# Shaping a nanobody interface against Cob(III)alamin/Cob(II)alamin reductase

The starting design was a 120-residue nanobody (VHH) that could not be placed reliably on its target, Cob(III)alamin/Cob(II)alamin reductase from Enterobacteriaceae. All structures and outcomes here were computed predictions, with no experimental check.

Target sequence, possibly a single domain: MDTVLVNAAECEPMLKVDQQLMAQQADRLIRGLGYAMTATGAREGIIALKAKYAPAIAALTPRLPEWARLHILPDVYPAGDEVLTIWLATGRRVPPAALPVSVGVVVNNVQTVLNIARAVEQAIR

Starting nanobody: QVQLQESGGGLVQPGGSLRLSCAASGLTSTPDYMSWYRQAPGKERELVATTYVADGTIQYADSVKGRFTISRDNAKNTVSLQMNSLKPEDTAVYYCNLDFVRNGWLTPYWGQGTQVTVSS

Predicted structure:
Amino acid sequence: MDTVLVNAAECEPMLKVDQQLMAQQADRLIRGLGYAMTATGAREGIIALKAKYAPAIAALTPRLPEWARLHILPDVYPAGDEVLTIWLATGRRVPPAALPVSVGVVVNNVQTVLNIARAVEQAIR
Amino acid sequence: QVQLQESGGGLVQPGGSLRLSCAASGLTSTPDYMSWYRQAPGKERELVATTYVADGTIQYADSVKGRFTISRDNAKNTVSLQMNSLKPEDTAVYYCNLDFVRNGWLTPYWGQGTQVTVSS
Repeated sequence: MDTVLVNAAECEPMLKVDQQLMAQQADRLIRGLGYAMTATGAREGIIALKAKYAPAIAALTPRLPEWARLHILPDVYPAGDEVLTIWLATGRRVPPAALPVSVGVVVNNVQTVLNIARAVEQAIR
Repeated sequence: QVQLQESGGGLVQPGGSLRLSCAASGLTSTPDYMSWYRQAPGKERELVATTYVADGTIQYADSVKGRFTISRDNAKNTVSLQMNSLKPEDTAVYYCNLDFVRNGWLTPYWGQGTQVTVSS
């Protein structure tokens, strides 16, 4: 794996929850991303989110390490299209009937990355 | 070259008011986001207020809601923060931030910061 992608552009019903989590727990999200990168051997982390998520973007921007970046999607971007999201964020095309790992990308949602941080940090107490 | 300069900081008594201003120069396009952040000694930089320029949506940190107001003057490329009912907890260096998005890439610009001290 060379990239961990956080897909924060999910369906409209979950939009408010993920936006609030990213804005409130930006530090934990970035730490969880780092843990996921270590576990997979990835060298880059990407958080993909819609342009209208201003509070989340504002919370993440000052905390981004050199190994992570935001990818800003248009506000009308179709939710749930992981193959398109991977292509827009990385320039890689997942082949038909293949998984993102086939092009070196691990995809996680916001809550999964936050849970990784909680699990790792509880284990090292 | 985009350059940001904050002004309006200073020493003020609890309950007082200050107005911060951020002058931007070198702009070739309208920013996508305009924000104010603050950083107290020994603490992480935190969001105070942000606006999404495309639709004018504004969000404040819970700790400043009802006391602070972000505004902007498109004609002068300035963003301001009116700070009322100041508390000692508001003591920090305040930073102006503009973000530009091109092809999904976000490029932030930061000012040098202006000190706000709330003390009797």

Numbering ran sequentially along each chain, with no antibody scheme applied. Each mutant was made from, and compared with, the best design up to that point, called the working design.

## CDR3 and the start of CDR2

Introducing p.Asn103Thr + p.Leu106Asn into the binder lowered its predicted affinity for the target. Both positions lay in CDR3, and the second traded a hydrophobic side chain for a polar amide. Neither design had a dependable pose, so contacts could not explain the drop. The starting sequence stayed the working design.

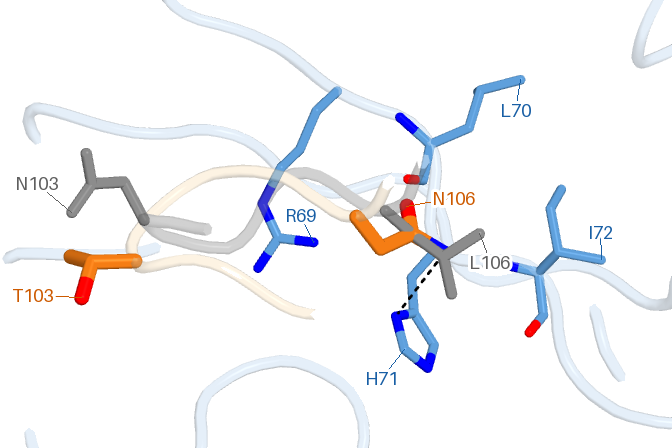
The p.Asn103Thr + p.Leu106Asn sites, with the old binder overlaid on the new pose, old side chains in gray, new ones in orange, and target Arg69, Leu70, His71 and Ile72 in blue. Here and below, any dashes link polar atoms that lie close in one sampled model; the description keeps to bonds found in a majority of the models.

When p.Thr50Leu was modeled, the complex was greatly stabilized, and this became the working design. The binder now had a defined pose, with CDR2 Leu50 just grazing Ala54 and Ala58 on a target helix. Leucine plausibly suited these small nonpolar residues better than threonine's hydroxyl, although such light contact hardly explained the size of the gain.

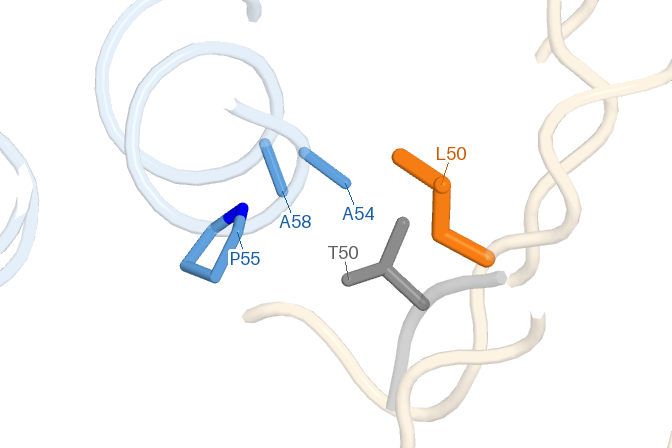
The p.Thr50Leu replacement beside target Ala54, Pro55 and Ala58.

With p.Pro108Asp, the binder was expected to bind much less tightly. CDR3 Pro108 had rested against target Thr61, and the mutant had no clear placement. Aspartate may have loosened the loop while putting a charge where the proline ring had fitted.

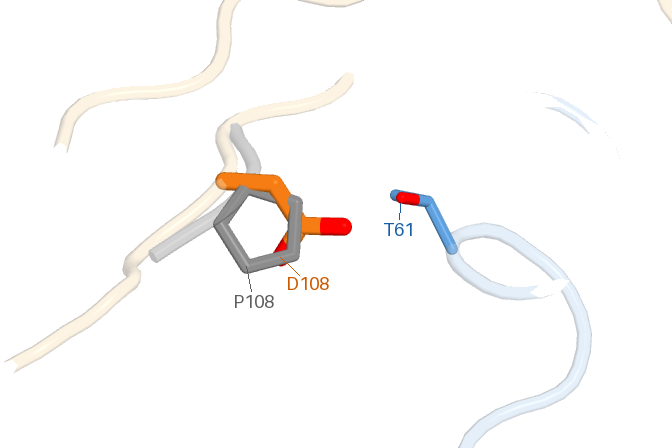
The p.Pro108Asp mutant overlaid on the earlier pose, with target Thr61.

Introducing p.Leu50Trp + p.Trp105Tyr sharply lowered the predicted affinity. Leu50 had brushed the target's helical alanines and CDR3 Trp105 had lain against target Arg69, but the pose now became uncertain. Too much bulk at 50 or too little aromatic surface at 105 could have been responsible.

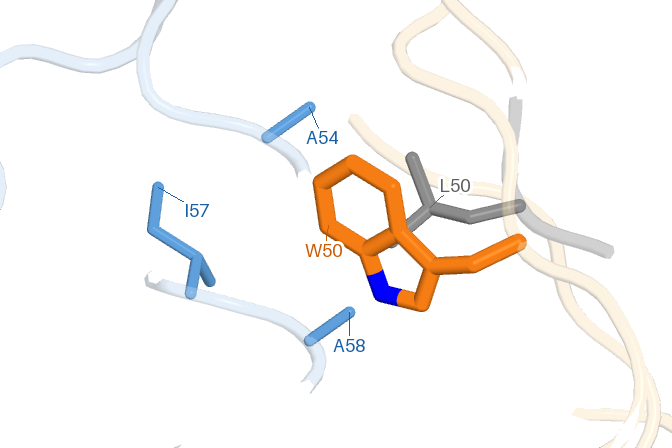
The p.Leu50Trp replacement with target Ala54, Ile57 and Ala58.

When p.Leu50Tyr was modeled, the complex was strongly destabilized. The light contact with target Ala54 and Ala58 gave way to an unresolved pose. This single replacement suggested that the space beside the helix accommodated leucine better than a rigid aromatic ring, and Leu50 was kept.

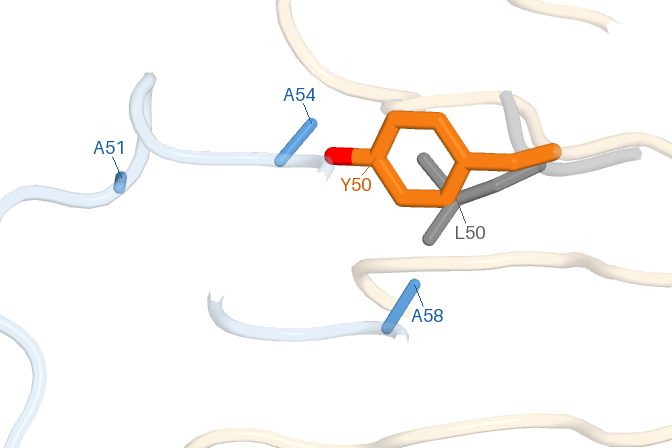
The p.Leu50Tyr replacement with target Ala51, Ala54 and Ala58.

## Position 33 in CDR1

With p.Tyr33Asp, the binder was expected to bind far less tightly. Tyr33 had done two jobs, hydrogen bonding to the backbone of target Ala51 in a loop and packing against target Ile57 in the helix. Aspartate, which left no reliable pose, was probably too short for the first and too polar for the second.

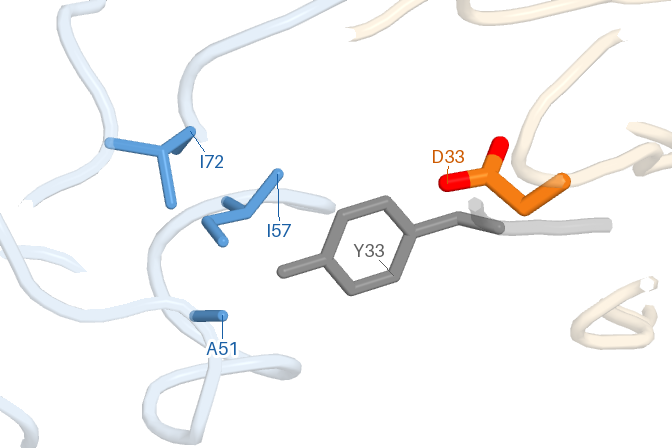
The p.Tyr33Asp replacement with target Ala51, Ile57 and Ile72.

Introducing p.Tyr33Leu greatly lowered the computed affinity, and the binder again lost its defined position. Leucine offered hydrophobic surface but no side-chain hydrogen bond for target Ala51, which suggested that greasiness alone was insufficient.

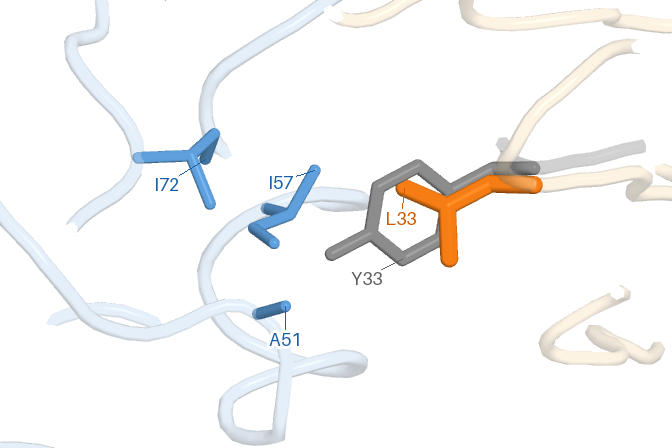
The p.Tyr33Leu replacement with target Ala51, Ile57 and Ile72.

When p.Tyr33Glu was modeled, the complex was severely destabilized, with no trustworthy pose. Glutamate reached farther than aspartate, but its carboxylate presumably could neither donate a hydrogen bond like tyrosine's hydroxyl nor cover target Ile57 like its ring. Tyr33 stayed.

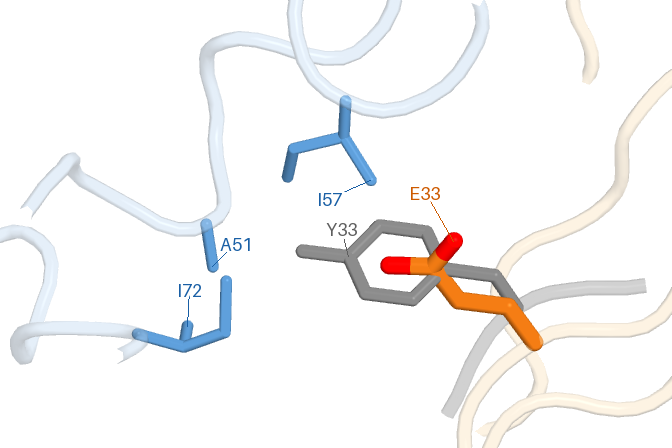
The p.Tyr33Glu replacement with target Ala51, Ile57 and Ile72.

## CDR3 along the target strand

With p.Gly104Ser, the binder was expected to bind much less tightly. Gly104 had formed a backbone-to-backbone hydrogen bond with Ile72 in a target strand, whereas the mutant could not be placed with confidence. Serine may have shifted the loop's preferred shape, but the contacts did not establish a cause.

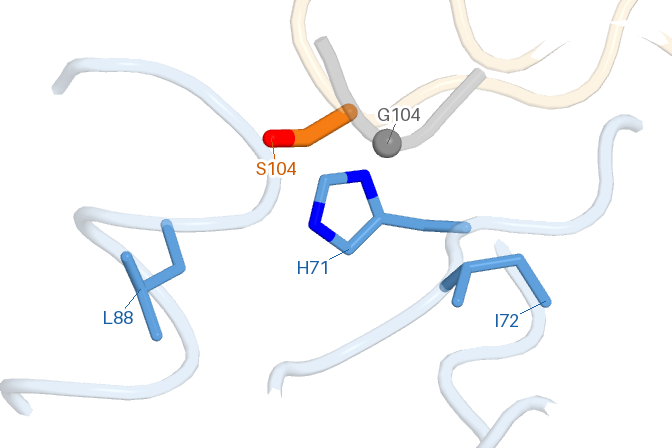
The p.Gly104Ser replacement with target His71, Ile72 and Leu88.

Introducing p.Gln59Glu + p.Leu106Ile lowered the predicted affinity by a wide margin. CDR2 position 59 leaned on target Pro55 before and after. Ile106 kept leucine's packing against target Leu70 and Ile72 but lost its backbone hydrogen bond to Leu70. Elsewhere, framework Tyr37 came away from target Ala58 and Pro62, while binder Tyr52 gained contact with target Lys52 and binder Glu44 no longer sat near the like-charged target Asp27.

Isoleucine's branch next to the backbone may have disturbed the strand pairing, though the new charge at 59 could also have mattered. The working design still carried only p.Thr50Leu.

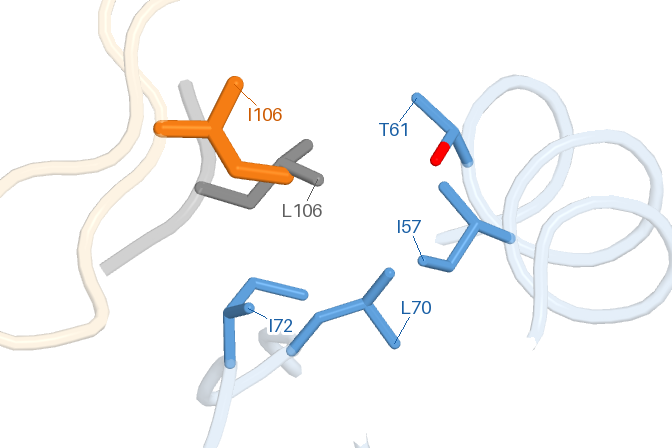
The p.Leu106Ile replacement with target Ile57, Thr61, Leu70 and Ile72.

## Around the target's Ala51 loop

When p.Tyr52Asp + p.Asp99Ala was modeled, the complex was stabilized, and both replacements were carried forward. CDR2 Tyr52 had packed against target Ala51, and CDR3 Asp99 had skimmed target Ile57 and Thr61. Neither new residue made a lasting contact. Binder Trp105, however, gained packing against target Ile46, Leu70 and His71, while binder Glu44 lost a salt bridge with target Arg63.

Removing a charge near hydrophobic Ile57 might have let CDR3 settle onto the target, but neither replacement was tested alone.

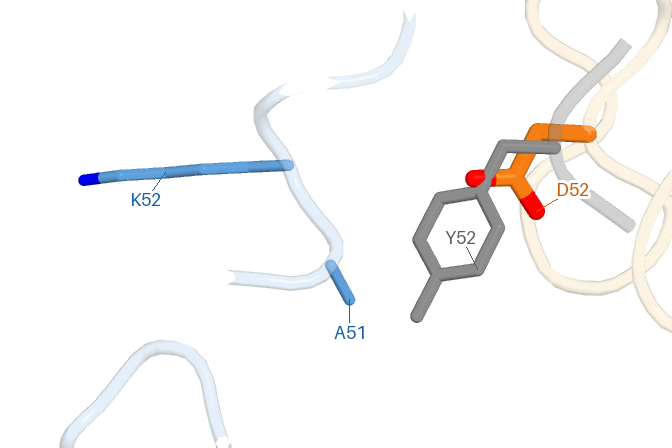
The p.Tyr52Asp replacement with target Ala51 and Lys52.

With p.Tyr33Leu on this new background, the binder was expected to bind less tightly. This time a pose survived, in which the hydrogen bond to target Ala51 was gone and Leu33 only brushed target Ile57. That supported the idea that tyrosine's reach and hydroxyl both mattered, and Tyr33 was retained.

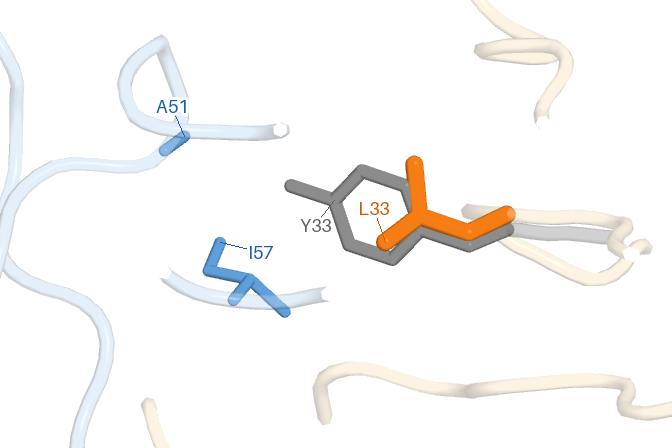
The p.Tyr33Leu replacement with target Ala51 and Ile57.

Introducing p.Asp52Arg raised the predicted affinity, giving a new working design. Where aspartate had found no steady partner, arginine packed against target Ala51 and formed a salt bridge with target Asp75. Its long aliphatic stem and positive tip seemed well matched to a nonpolar spot with an acid beyond it.

Binder Glu44 also regained its salt bridge with target Arg63. The gain came despite binder Asp55 now lying near the negative target Asp75, binder Leu106 losing contact with target Ile57, and framework Trp110 losing contact with target Thr61.

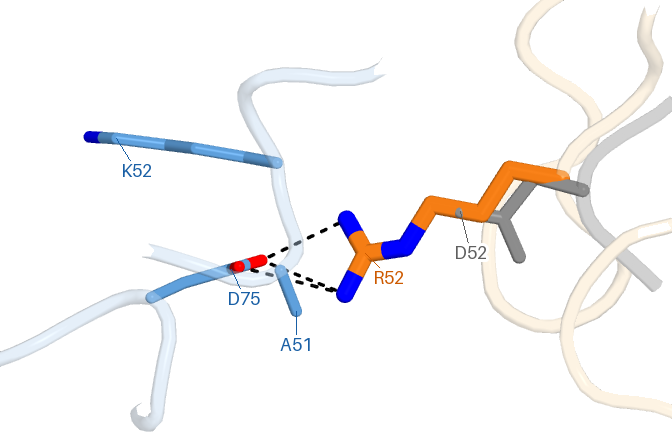
The p.Asp52Arg replacement with target Ala51, Lys52 and Asp75.

## Across the strand and helix faces

When p.Leu106Val was modeled, the complex was heavily destabilized. Leu106 had paired its backbone with target Leu70 and nestled against Leu70 and Ile72, while the mutant had no convincing pose. Valine, shorter and β-branched, probably fitted poorly, echoing the earlier mutant that contained isoleucine here.

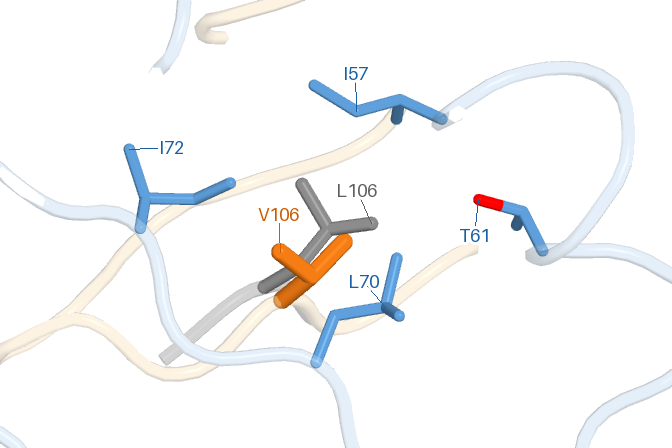
The p.Leu106Val replacement with target Ile57, Thr61, Leu70 and Ile72.

With p.Arg52Val + p.Gly104Glu, the binder was expected to bind less tightly. Val52 gave up target Ala51 and the Asp75 salt bridge, merely grazing Ala54. Glu104 kept the backbone bond with target Ile72 and added packing and hydrogen bonds with target His71, so glycine was not essential for that pairing. Binder Leu50 and Leu106 gained packing against target Ala54 and Ile57, respectively, and binder Asp55 was no longer close to target Asp75.

Losing arginine may have outweighed these gains, although glutamate could have carried its own cost. Neither replacement was kept.

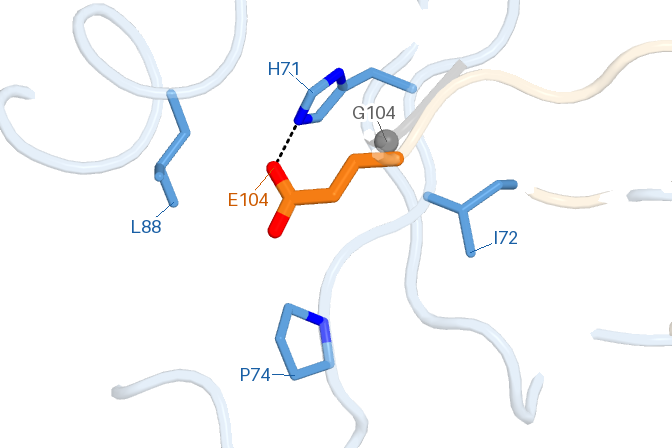
The p.Gly104Glu replacement with target His71, Ile72, Pro74 and Leu88.

Introducing p.Tyr33Arg + p.Leu106Ile steeply lowered the modeled affinity. The placement became unreliable after changes to two anchors, Tyr33 on target Ala51 and Ile57, and Leu106 on target Leu70 and Ile72. A charge beside the hydrophobic helix face, β-branching at the strand, or both might have been responsible.

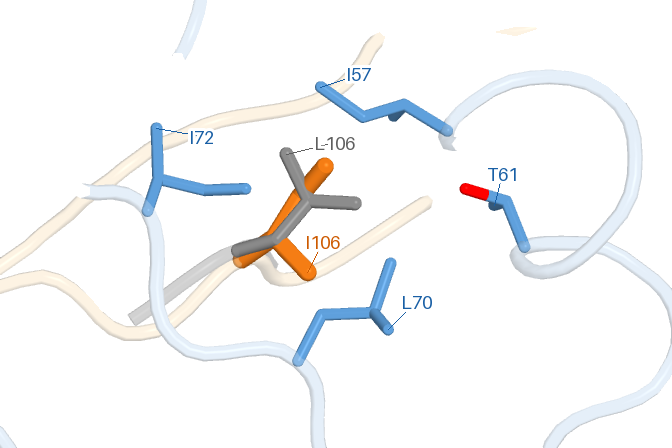
The p.Leu106Ile replacement with target Ile57, Thr61, Leu70 and Ile72.

When p.Tyr33Leu + p.Leu50Ile was modeled, the complex was greatly destabilized. No firm pose remained to preserve Tyr33's hold on target Ala51 and Ile57 or Leu50's light touch on Ala54 and Ala58. Leucine at 33 had already been unfavorable alone, so isoleucine's share was unclear.

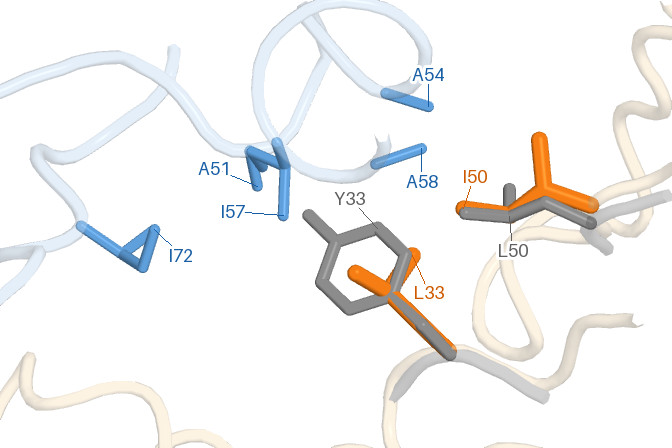
The p.Tyr33Leu + p.Leu50Ile replacements with target Ala51, Ala54, Ile57, Ala58 and Ile72.

## The interface as a whole

The best design overall carried p.Thr50Leu + p.Tyr52Arg + p.Asp99Ala relative to the start. It was predicted to bind far better than the starting nanobody, through a confidently modeled interface.

Final sequence: QVQLQESGGGLVQPGGSLRLSCAASGLTSTPDYMSWYRQAPGKERELVALTRVADGTIQYADSVKGRFTISRDNAKNTVSLQMNSLKPEDTAVYYCNLAFVRNGWLTPYWGQGTQVTVSS

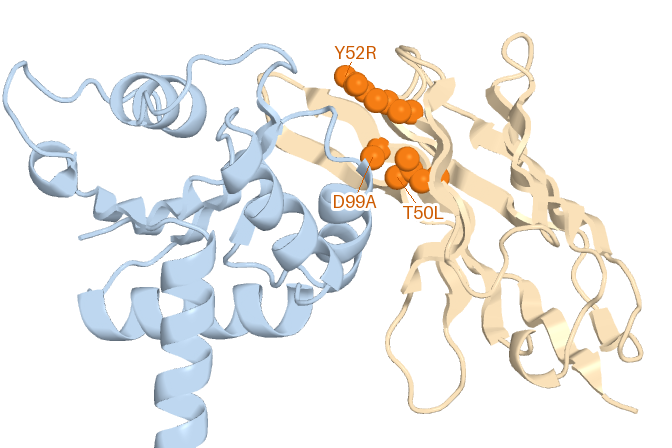
The whole final complex, with the target in pale blue, the binder in pale orange and the side chains that differ from the start as orange spheres.

The predictions favored a CDR3 that paired with the target strand, with the backbones of binder Gly104 and Leu106 bonded to target Ile72 and Leu70. Hydrophobic side chains surrounded that pairing: Leu106 covered both target residues, Val101 met Ile72, and the broad Trp105 spanned target Ile46, Arg69, Leu70, His71 and Ala89.

On the helical face and nearby loops, they favored tyrosine at binder position 33 for its ring and hydroxyl, a medium-sized aliphatic leucine at 50, and a long, positive arginine at 52 facing target Asp75. Binder Pro108 sat on target Thr61, and binder Gln59 on target Pro55. The framework took part too: Tyr37 hydrogen bonded to the backbone of target Ala58, Leu47 and Trp110 met target Ala58 and Pro62, respectively, and Glu44 paired with target Arg63. Alanine at binder position 99 was favored only as part of a pair.

The predictions argued against aromatic bulk at binder position 50, acids or leucine at 33, β-branched residues at 106, serine at 104 and aspartate at 108.